# Recognition of a HAD family phosphatase by a helical minibinder

The target is a HAD family phosphatase from *Buchananella hordeovulneris*, or possibly one domain of it.

Target sequence: MHEKLPAALLWDMDGTAVDTETYWVEAEQDMAAQFGATWSQAQALQLIGNGLLESARTFKAATGIDLPASEVVDWWISAVRQRVVTEGAPWRPGARELMQLAARHGIKQALVTSSYAVLAHEVAQQAGVFSVIVSGDQVSQLKPAPEGYLTACDLLGVEPSQCVAFEDSPAGVRAAVAAGTRAVAVPFMVDLPRLPQLSWVDSLGQVDIPVLARLAAGEVIDLTK

Starting binder, 63 residues: KKKKIIKVVREALKETGDAIVTNLIFFSLNKDSPKYSLFFKLYSDYIEKHSDKIEKYIDKLKR

In silico complex, binder last:
Amino acid sequence: MHEKLPAALLWDMDGTAVDTETYWVEAEQDMAAQFGATWSQAQALQLIGNGLLESARTFKAATGIDLPASEVVDWWISAVRQRVVTEGAPWRPGARELMQLAARHGIKQALVTSSYAVLAHEVAQQAGVFSVIVSGDQVSQLKPAPEGYLTACDLLGVEPSQCVAFEDSPAGVRAAVAAGTRAVAVPFMVDLPRLPQLSWVDSLGQVDIPVLARLAAGEVIDLTK
Amino acid sequence: KKKKIIKVVREALKETGDAIVTNLIFFSLNKDSPKYSLFFKLYSDYIEKHSDKIEKYIDKLKR
């Protein structure tokens, strides 16, 4: 008797696959300083979970920097990407091990992020496991809309119900559930909603082959303490 | 248009196994858009290195 495994793993990027929040905060503060303004860590943390253009508009309003919001985003993304290039992707605990485990078992993998392609491609190059990348600049509607996850499934040629998705944000878990994936919350910096179809882990390190098989079978699992 | 792009990208994925190449196909259709100018700036060497593969699939989209 053989256990069925997911057809694919669908990975959120910031806060799930990689711990990049510090890089974003520092990029914002560095930009503010370069333009003669201040930007506190408390202000930066309030942007977590927001779209990049929305975050840029908030930042501009607070700092008075007179650049188009799109140029603010480009500045931040370039800085964060350069950190990932020079220091390596800051994988969350268990992320890389799970990516390699899935690859050894022939499980397809996609990166599905509200961040932009320019950063997602760098992370994906370092991961070496993703067949598909769907970034925030490729979709009409960001998370919590399911578009990104549905697009990834279309590109992979798999049904959403055959896929396990990992998320650390309220918008992200809602997107993964709305897409019909086997959504798994991996809490990080924010409280996540309790949804009937949402499974829970404390760490990606808890996800092994038996756990993937249970998720693929449609079980809703809670491995948190 | 989106459905045709997905079909060509799936074909490219099957042949290359390279998600970055498949995304470059996706963005090359919009290369003049200011939305993607940073992407093309930072990945220009990669695009040039893989230009024959990228152009093959772009040509399929024009058919």

The site comprises a target strand carrying Ile133, loop residues Ser131, Asp137 and Gln138, and neighbouring helices. Binder helix 1 lies against target Leu155, helix 2 meets the strand, and helix 3 covers target Val118 and His121.

All structures and binding effects described here are computed, not measured. Each variant is built on and compared with the template, the best design so far.

## 1. A19T and F39H

Binder Ala19, in helix 2, rests against target Ser131, Val132 and Ile133, while Phe39, in helix 3, covers target Ala117, Val118 and His121. As far as predicted binding goes, these mutations are detrimental. The variant cannot be placed reliably on the target, so any penalty for burying more polar side chains remains conjecture.

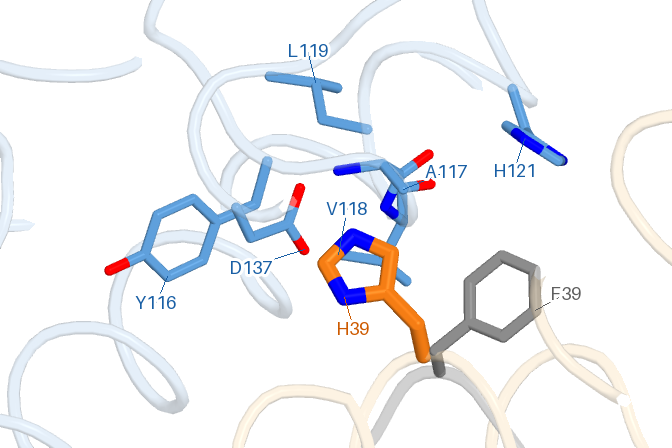
F39H, with the variant overlaid on the template's pose, shows the old side chain in gray, the new in orange, and target residues including Val118 and His121 in blue. The close-ups each come from a single predicted structure, whose polar contacts are dashed; the text counts only contacts that most of the models share.

## 2. L13F and N23S

In helix 1, binder Leu13 touches target Ser131. In helix 2, Asn23 contacts target His121 and hydrogen-bonds to Gln138 and the Ile133 backbone. The pair is predicted to weaken the interaction. No dependable pose emerges, although serine may be too short to preserve those bonds.

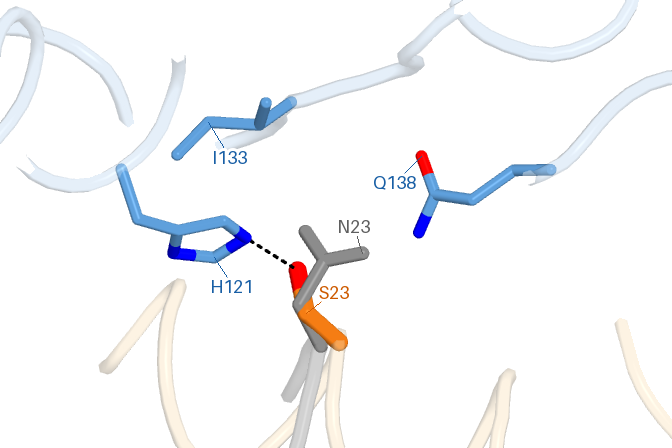
N23S is shown with target His121, Ile133 and Gln138.

## 3. N23T and K35G

Binder Asn23 changes again, alongside Lys35, which opens helix 3 and hydrogen-bonds to the backbone of target Asp137. This variant is expected to bind more strongly than the template, and both mutations are carried forward.

Thr23 hydrogen-bonds to target His121. Gly35 makes little contact, but binder Ser33 now bonds to the target's Asp137 backbone, and binder Phe26 reaches target Leu155. A local resettling may explain the gain, which neither mutation can claim alone.

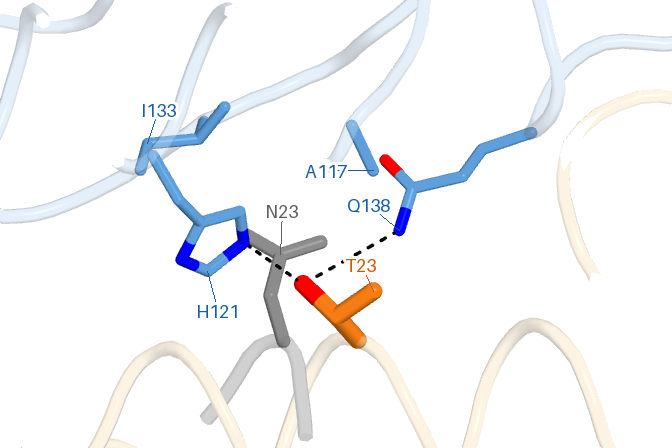
N23T is shown with target Ala117, His121, Ile133 and Gln138.

## 4. A19I and Y43R

Binder Ala19 now only grazes target His121 and Ile133, and Tyr43, in helix 3, brushes target Arg81, Val118 and His121. The computed binding outcome is a wash, so the template stands. Ile19 fits against target His121, Ser131 and Ile133, while Arg43 approaches the equally positive Arg81 of the target. Added packing and repulsion may cancel.

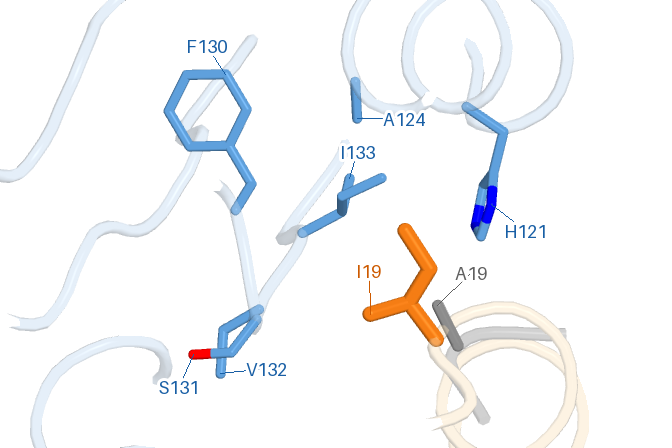
A19I is shown with target residues including His121, Ser131 and Ile133.

## 5. F26S and P34L

Binder Phe26, in helix 2, contacts target Gln138 and Leu155, and loop residue Pro34 contacts target Leu53, Tyr116 and Asp137. The prediction classes this variant as affinity-neutral, and it is not retained. Ser26 gives up most of the ring's contacts, whereas Leu34 extends to target Ser70 and Val73, perhaps compensating.

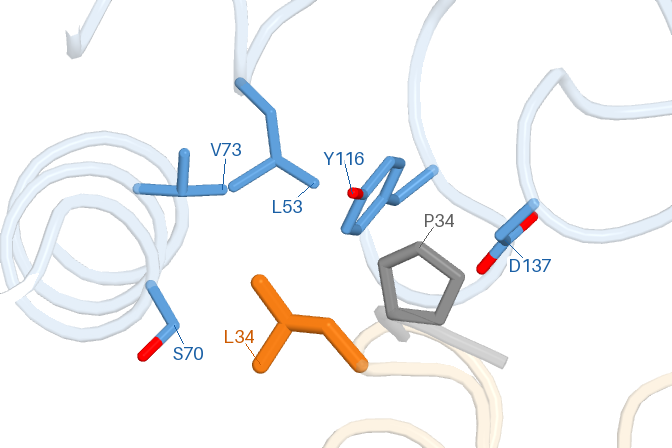
P34L is shown with target Leu53, Ser70, Val73, Tyr116 and Asp137.

## 6. F27Y and F39A

Binder Phe27, in helix 2, lies against target Ala117, Asp137 and Gln138, and binder Phe39 still covers target Ala117, Val118 and His121. For modelled binding, the combination is detrimental. Tyr27 adds a hydrogen bond to target Asp137, but Ala39 scarcely reaches target Val118. The lost aromatic surface probably outweighs the new bond.

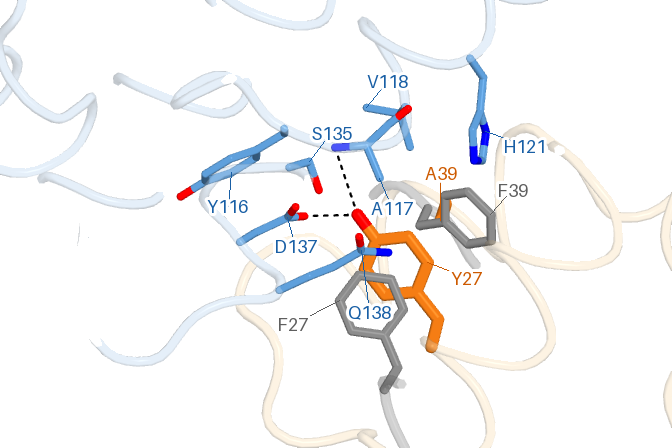
F27Y and F39A are shown with target residues including Ala117, Val118, His121 and Asp137.

## 7. I20D and L29A

Both positions lie in binder helix 2, where Ile20 skims target His121 and Leu29 makes no lasting target contact. Together the mutations greatly strengthen the predicted interaction, and both enter the template.

Asp20 hydrogen-bonds to target Gln125, and binder Thr22 gains a bond to the backbone of target Ser131, although binder Thr23 loses its bond to target His121. A carboxylate plausibly suits this polar edge better than isoleucine, but an indirect contribution from Ala29 cannot be excluded.

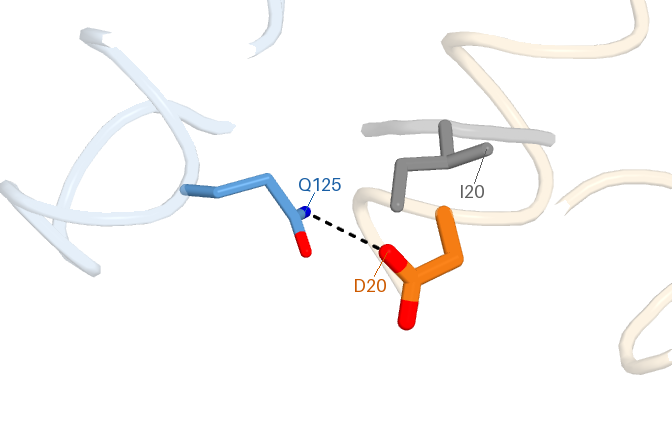
I20D is shown with target Gln125, the previous binder overlaid on the new pose.

## 8. L13M and F39L

Binder Leu13 now contacts target Ser131 and Leu156, and binder Phe39 contacts target Val118 and His121. This variant is expected to bind far more weakly than the template. Its placement is uncertain, so contacts offer no explanation.

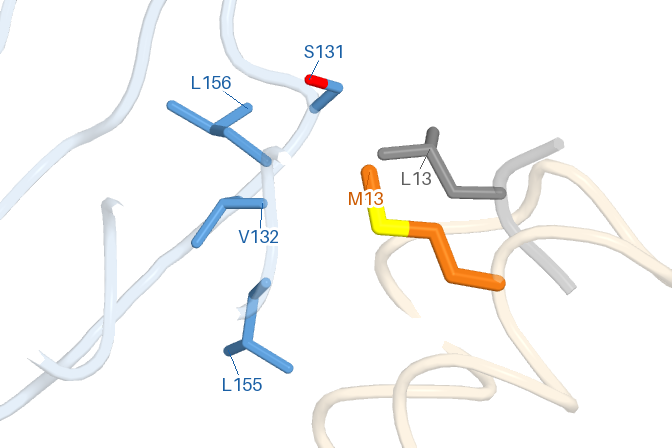
L13M is shown with target Ser131, Val132, Leu155 and Leu156.

## 9. I6R and F39L

F39L recurs with a mutation of binder Ile6, which sits in helix 1 against target Asp154 and Leu155. The predicted binding outcome is a large loss.

Arg6 forms a salt bridge with target Asp154 and a hydrogen bond to Thr151, but Leu39 keeps only target Val118, leaving His121. Lost ring packing would fit the histidine, alanine and leucine variants alike, though none changes position 39 alone.

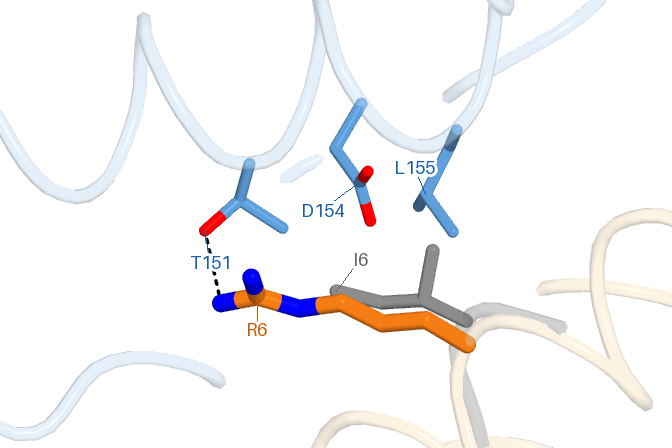
I6R is shown with target Thr151, Asp154 and Leu155.

## 10. K2R and F26W

Binder Lys2, in helix 1, forms a salt bridge with target Glu147 and a hydrogen bond to Thr151. Binder Phe26 spans target Gln138 and Leu155. The variant is computed to be affinity-enhancing and becomes the template.

Arg2 preserves both of lysine's interactions. Trp26 lies against target Thr151 and Leu155 and hydrogen-bonds to Gln138 and the Ile133 backbone. Indole offers a broader surface and a donor that phenylalanine lacks, a plausible benefit, although Arg2 may also contribute.

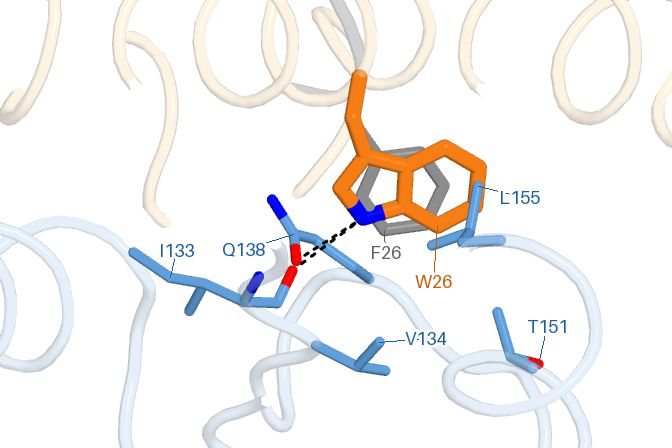
F26W is shown with target Ile133, Val134, Gln138, Thr151 and Leu155.

## 11. D18N and A19P

Binder loop residue Asp18 has no persistent target contact, and its neighbour Ala19 lightly touches target Phe130 and Ser131. As far as predicted binding goes, the pair is strongly detrimental. Pro19 meets target Ser131, but binder Leu13 and Thr22 lose their hold on that residue. Proline's constrained backbone may shift the start of helix 2.

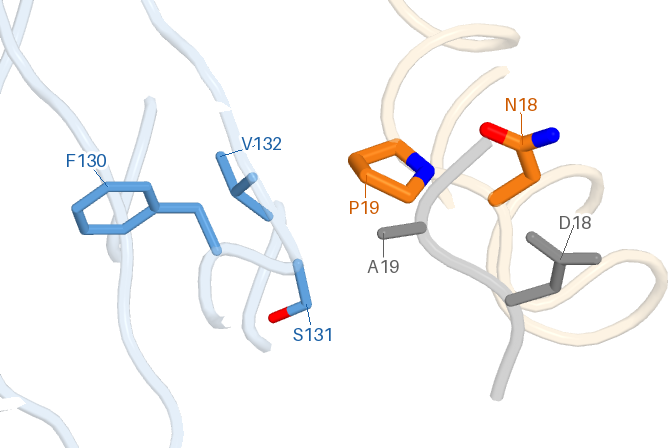
A19P and D18N are shown with target Phe130, Ser131 and Val132.

## 12. A19P and Y46L

A19P is now paired with a mutation of binder Tyr46, which leans on target His121 from helix 3. These changes greatly weaken the modelled interaction. Pro19 contacts target Ser131 and Ile133, yet binder Thr22 and Trp26 lose their bonds to those residues' backbones, and Leu46 hardly reaches target His121. Helix displacement and reduced packing may both matter.

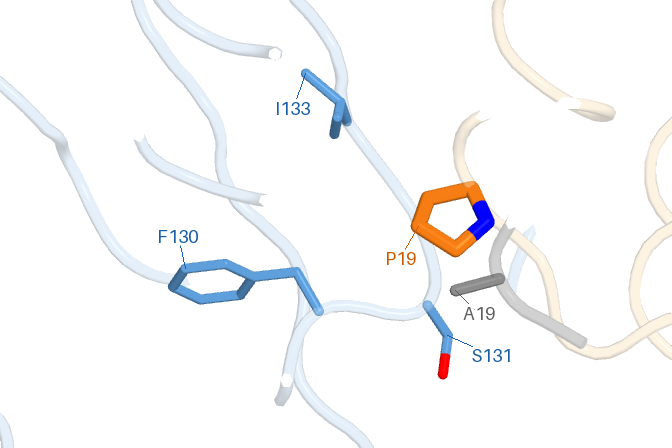
A19P is shown with target Phe130, Ser131 and Ile133.

## 13. A19L and L38K

Binder Ala19, beside target Ser131, changes along with Leu38, which meets target Val118 from helix 3. The variant is predicted to bind far more weakly than the template.

Leu19 covers target Ser131, Val132 and Ile133, and Lys38 adds a bond to target Ser78. However, binder Arg10 and Thr22 lose bonds to the target backbone, perhaps the greater cost. Bulk alone is a doubtful explanation, since Ile19 appears in a neutral variant of an earlier template.

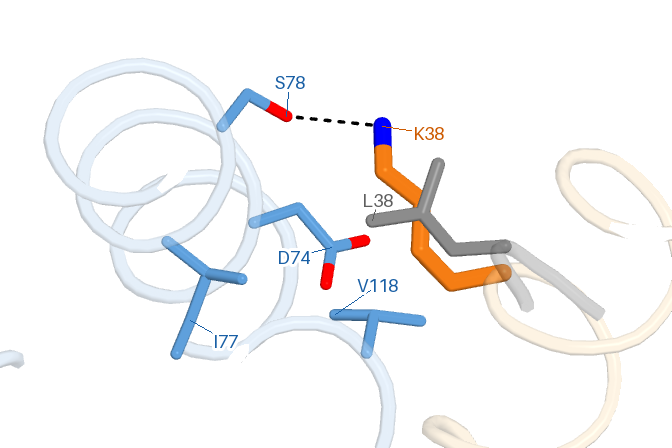
L38K is shown with target Asp74, Ile77, Ser78 and Val118.

## 14. L42K and Y46E

In binder helix 3, Leu42 rests on target Arg81 and Val118, and Tyr46 on target His121. Relative to the template, the computed binding outcome is a large loss. Lys42 keeps its contacts but brings positive charge near target Arg81, while Glu46 makes no stable contact. Repulsion and lost aromatic packing are likely causes.

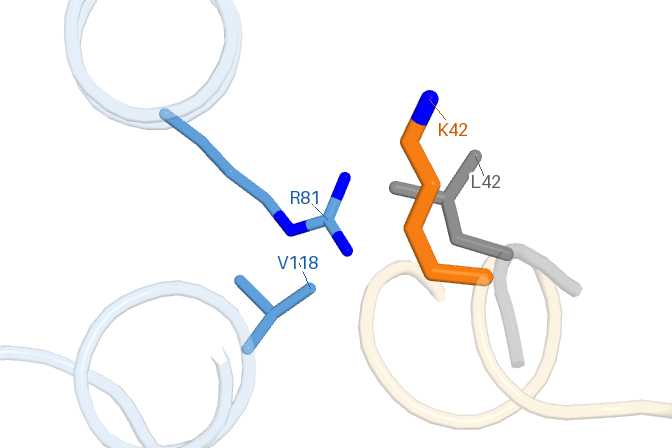
L42K is shown with target Arg81 and Val118.

## 15. T23Q and S28P

In binder helix 2, Thr23 grazes target His121 and Ile133, and Ser28 has no regular target partner. The prediction classes this variant as strongly affinity-reducing.

Gln23 hydrogen-bonds to target Gln138 and the Ile133 backbone, but binder Ile6 loses contact with target Asp154 and Leu155. Proline lacks the amide hydrogen a helix needs and may distort the fold, or the longer glutamine may displace the binder.

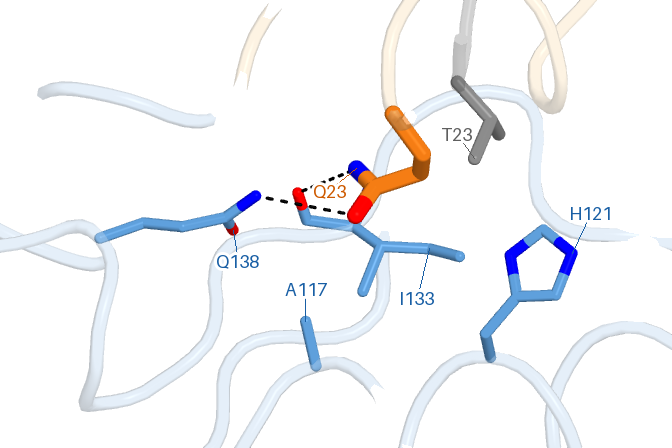
T23Q is shown with target Ala117, His121, Ile133 and Gln138.

## The resulting design

The best design is variant 10, which carries K2R, I20D, N23T, F26W, L29A and K35G. It is predicted to bind far better than the starting binder, and its interface is modelled with confidence.

Final sequence: KRKKIIKVVREALKETGDADVTTLIWFSANKDSPGYSLFFKLYSDYIEKHSDKIEKYIDKLKR

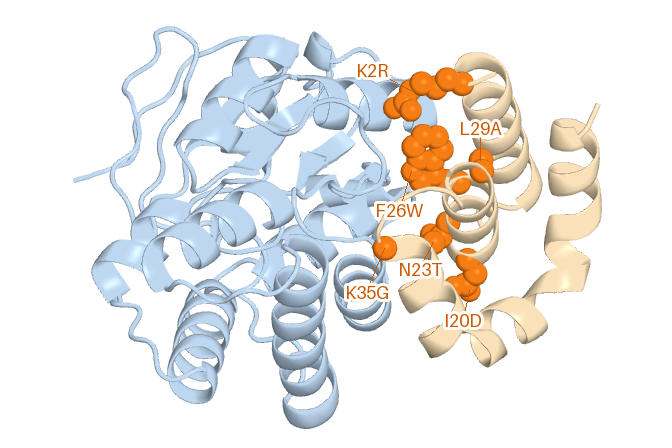
The final complex shows the target in pale blue, the binder in pale orange, and side chains differing from the start as orange spheres.

## What the target asks of a binder

The predictions favor two packed patches with hydrogen bonds between them. Binder Ile6, Val9 and Trp26 supply nonpolar surface around target Leu155. Binder Leu38 and Leu42, with aromatic Phe39, Tyr43 and Tyr46, cover the target's Val118 and His121 patch, and binder Phe27 adjoins it at target Ala117.

The favored polar groups are a cation at binder position 2 for target Glu147 and aspartate at 20 for target Gln125. Binder Arg10, Thr22 and Trp26 engage the target backbone. Small residues at binder positions 19, 23 and 35 are compatible with this arrangement.

Because mutations come in pairs, individual preferences remain inferences. With that caution, the predictions favor keeping binder Phe39, avoiding proline in helix 2, keeping positive charge away from target Arg81, and declining new contacts that cost established bonds to the target backbone.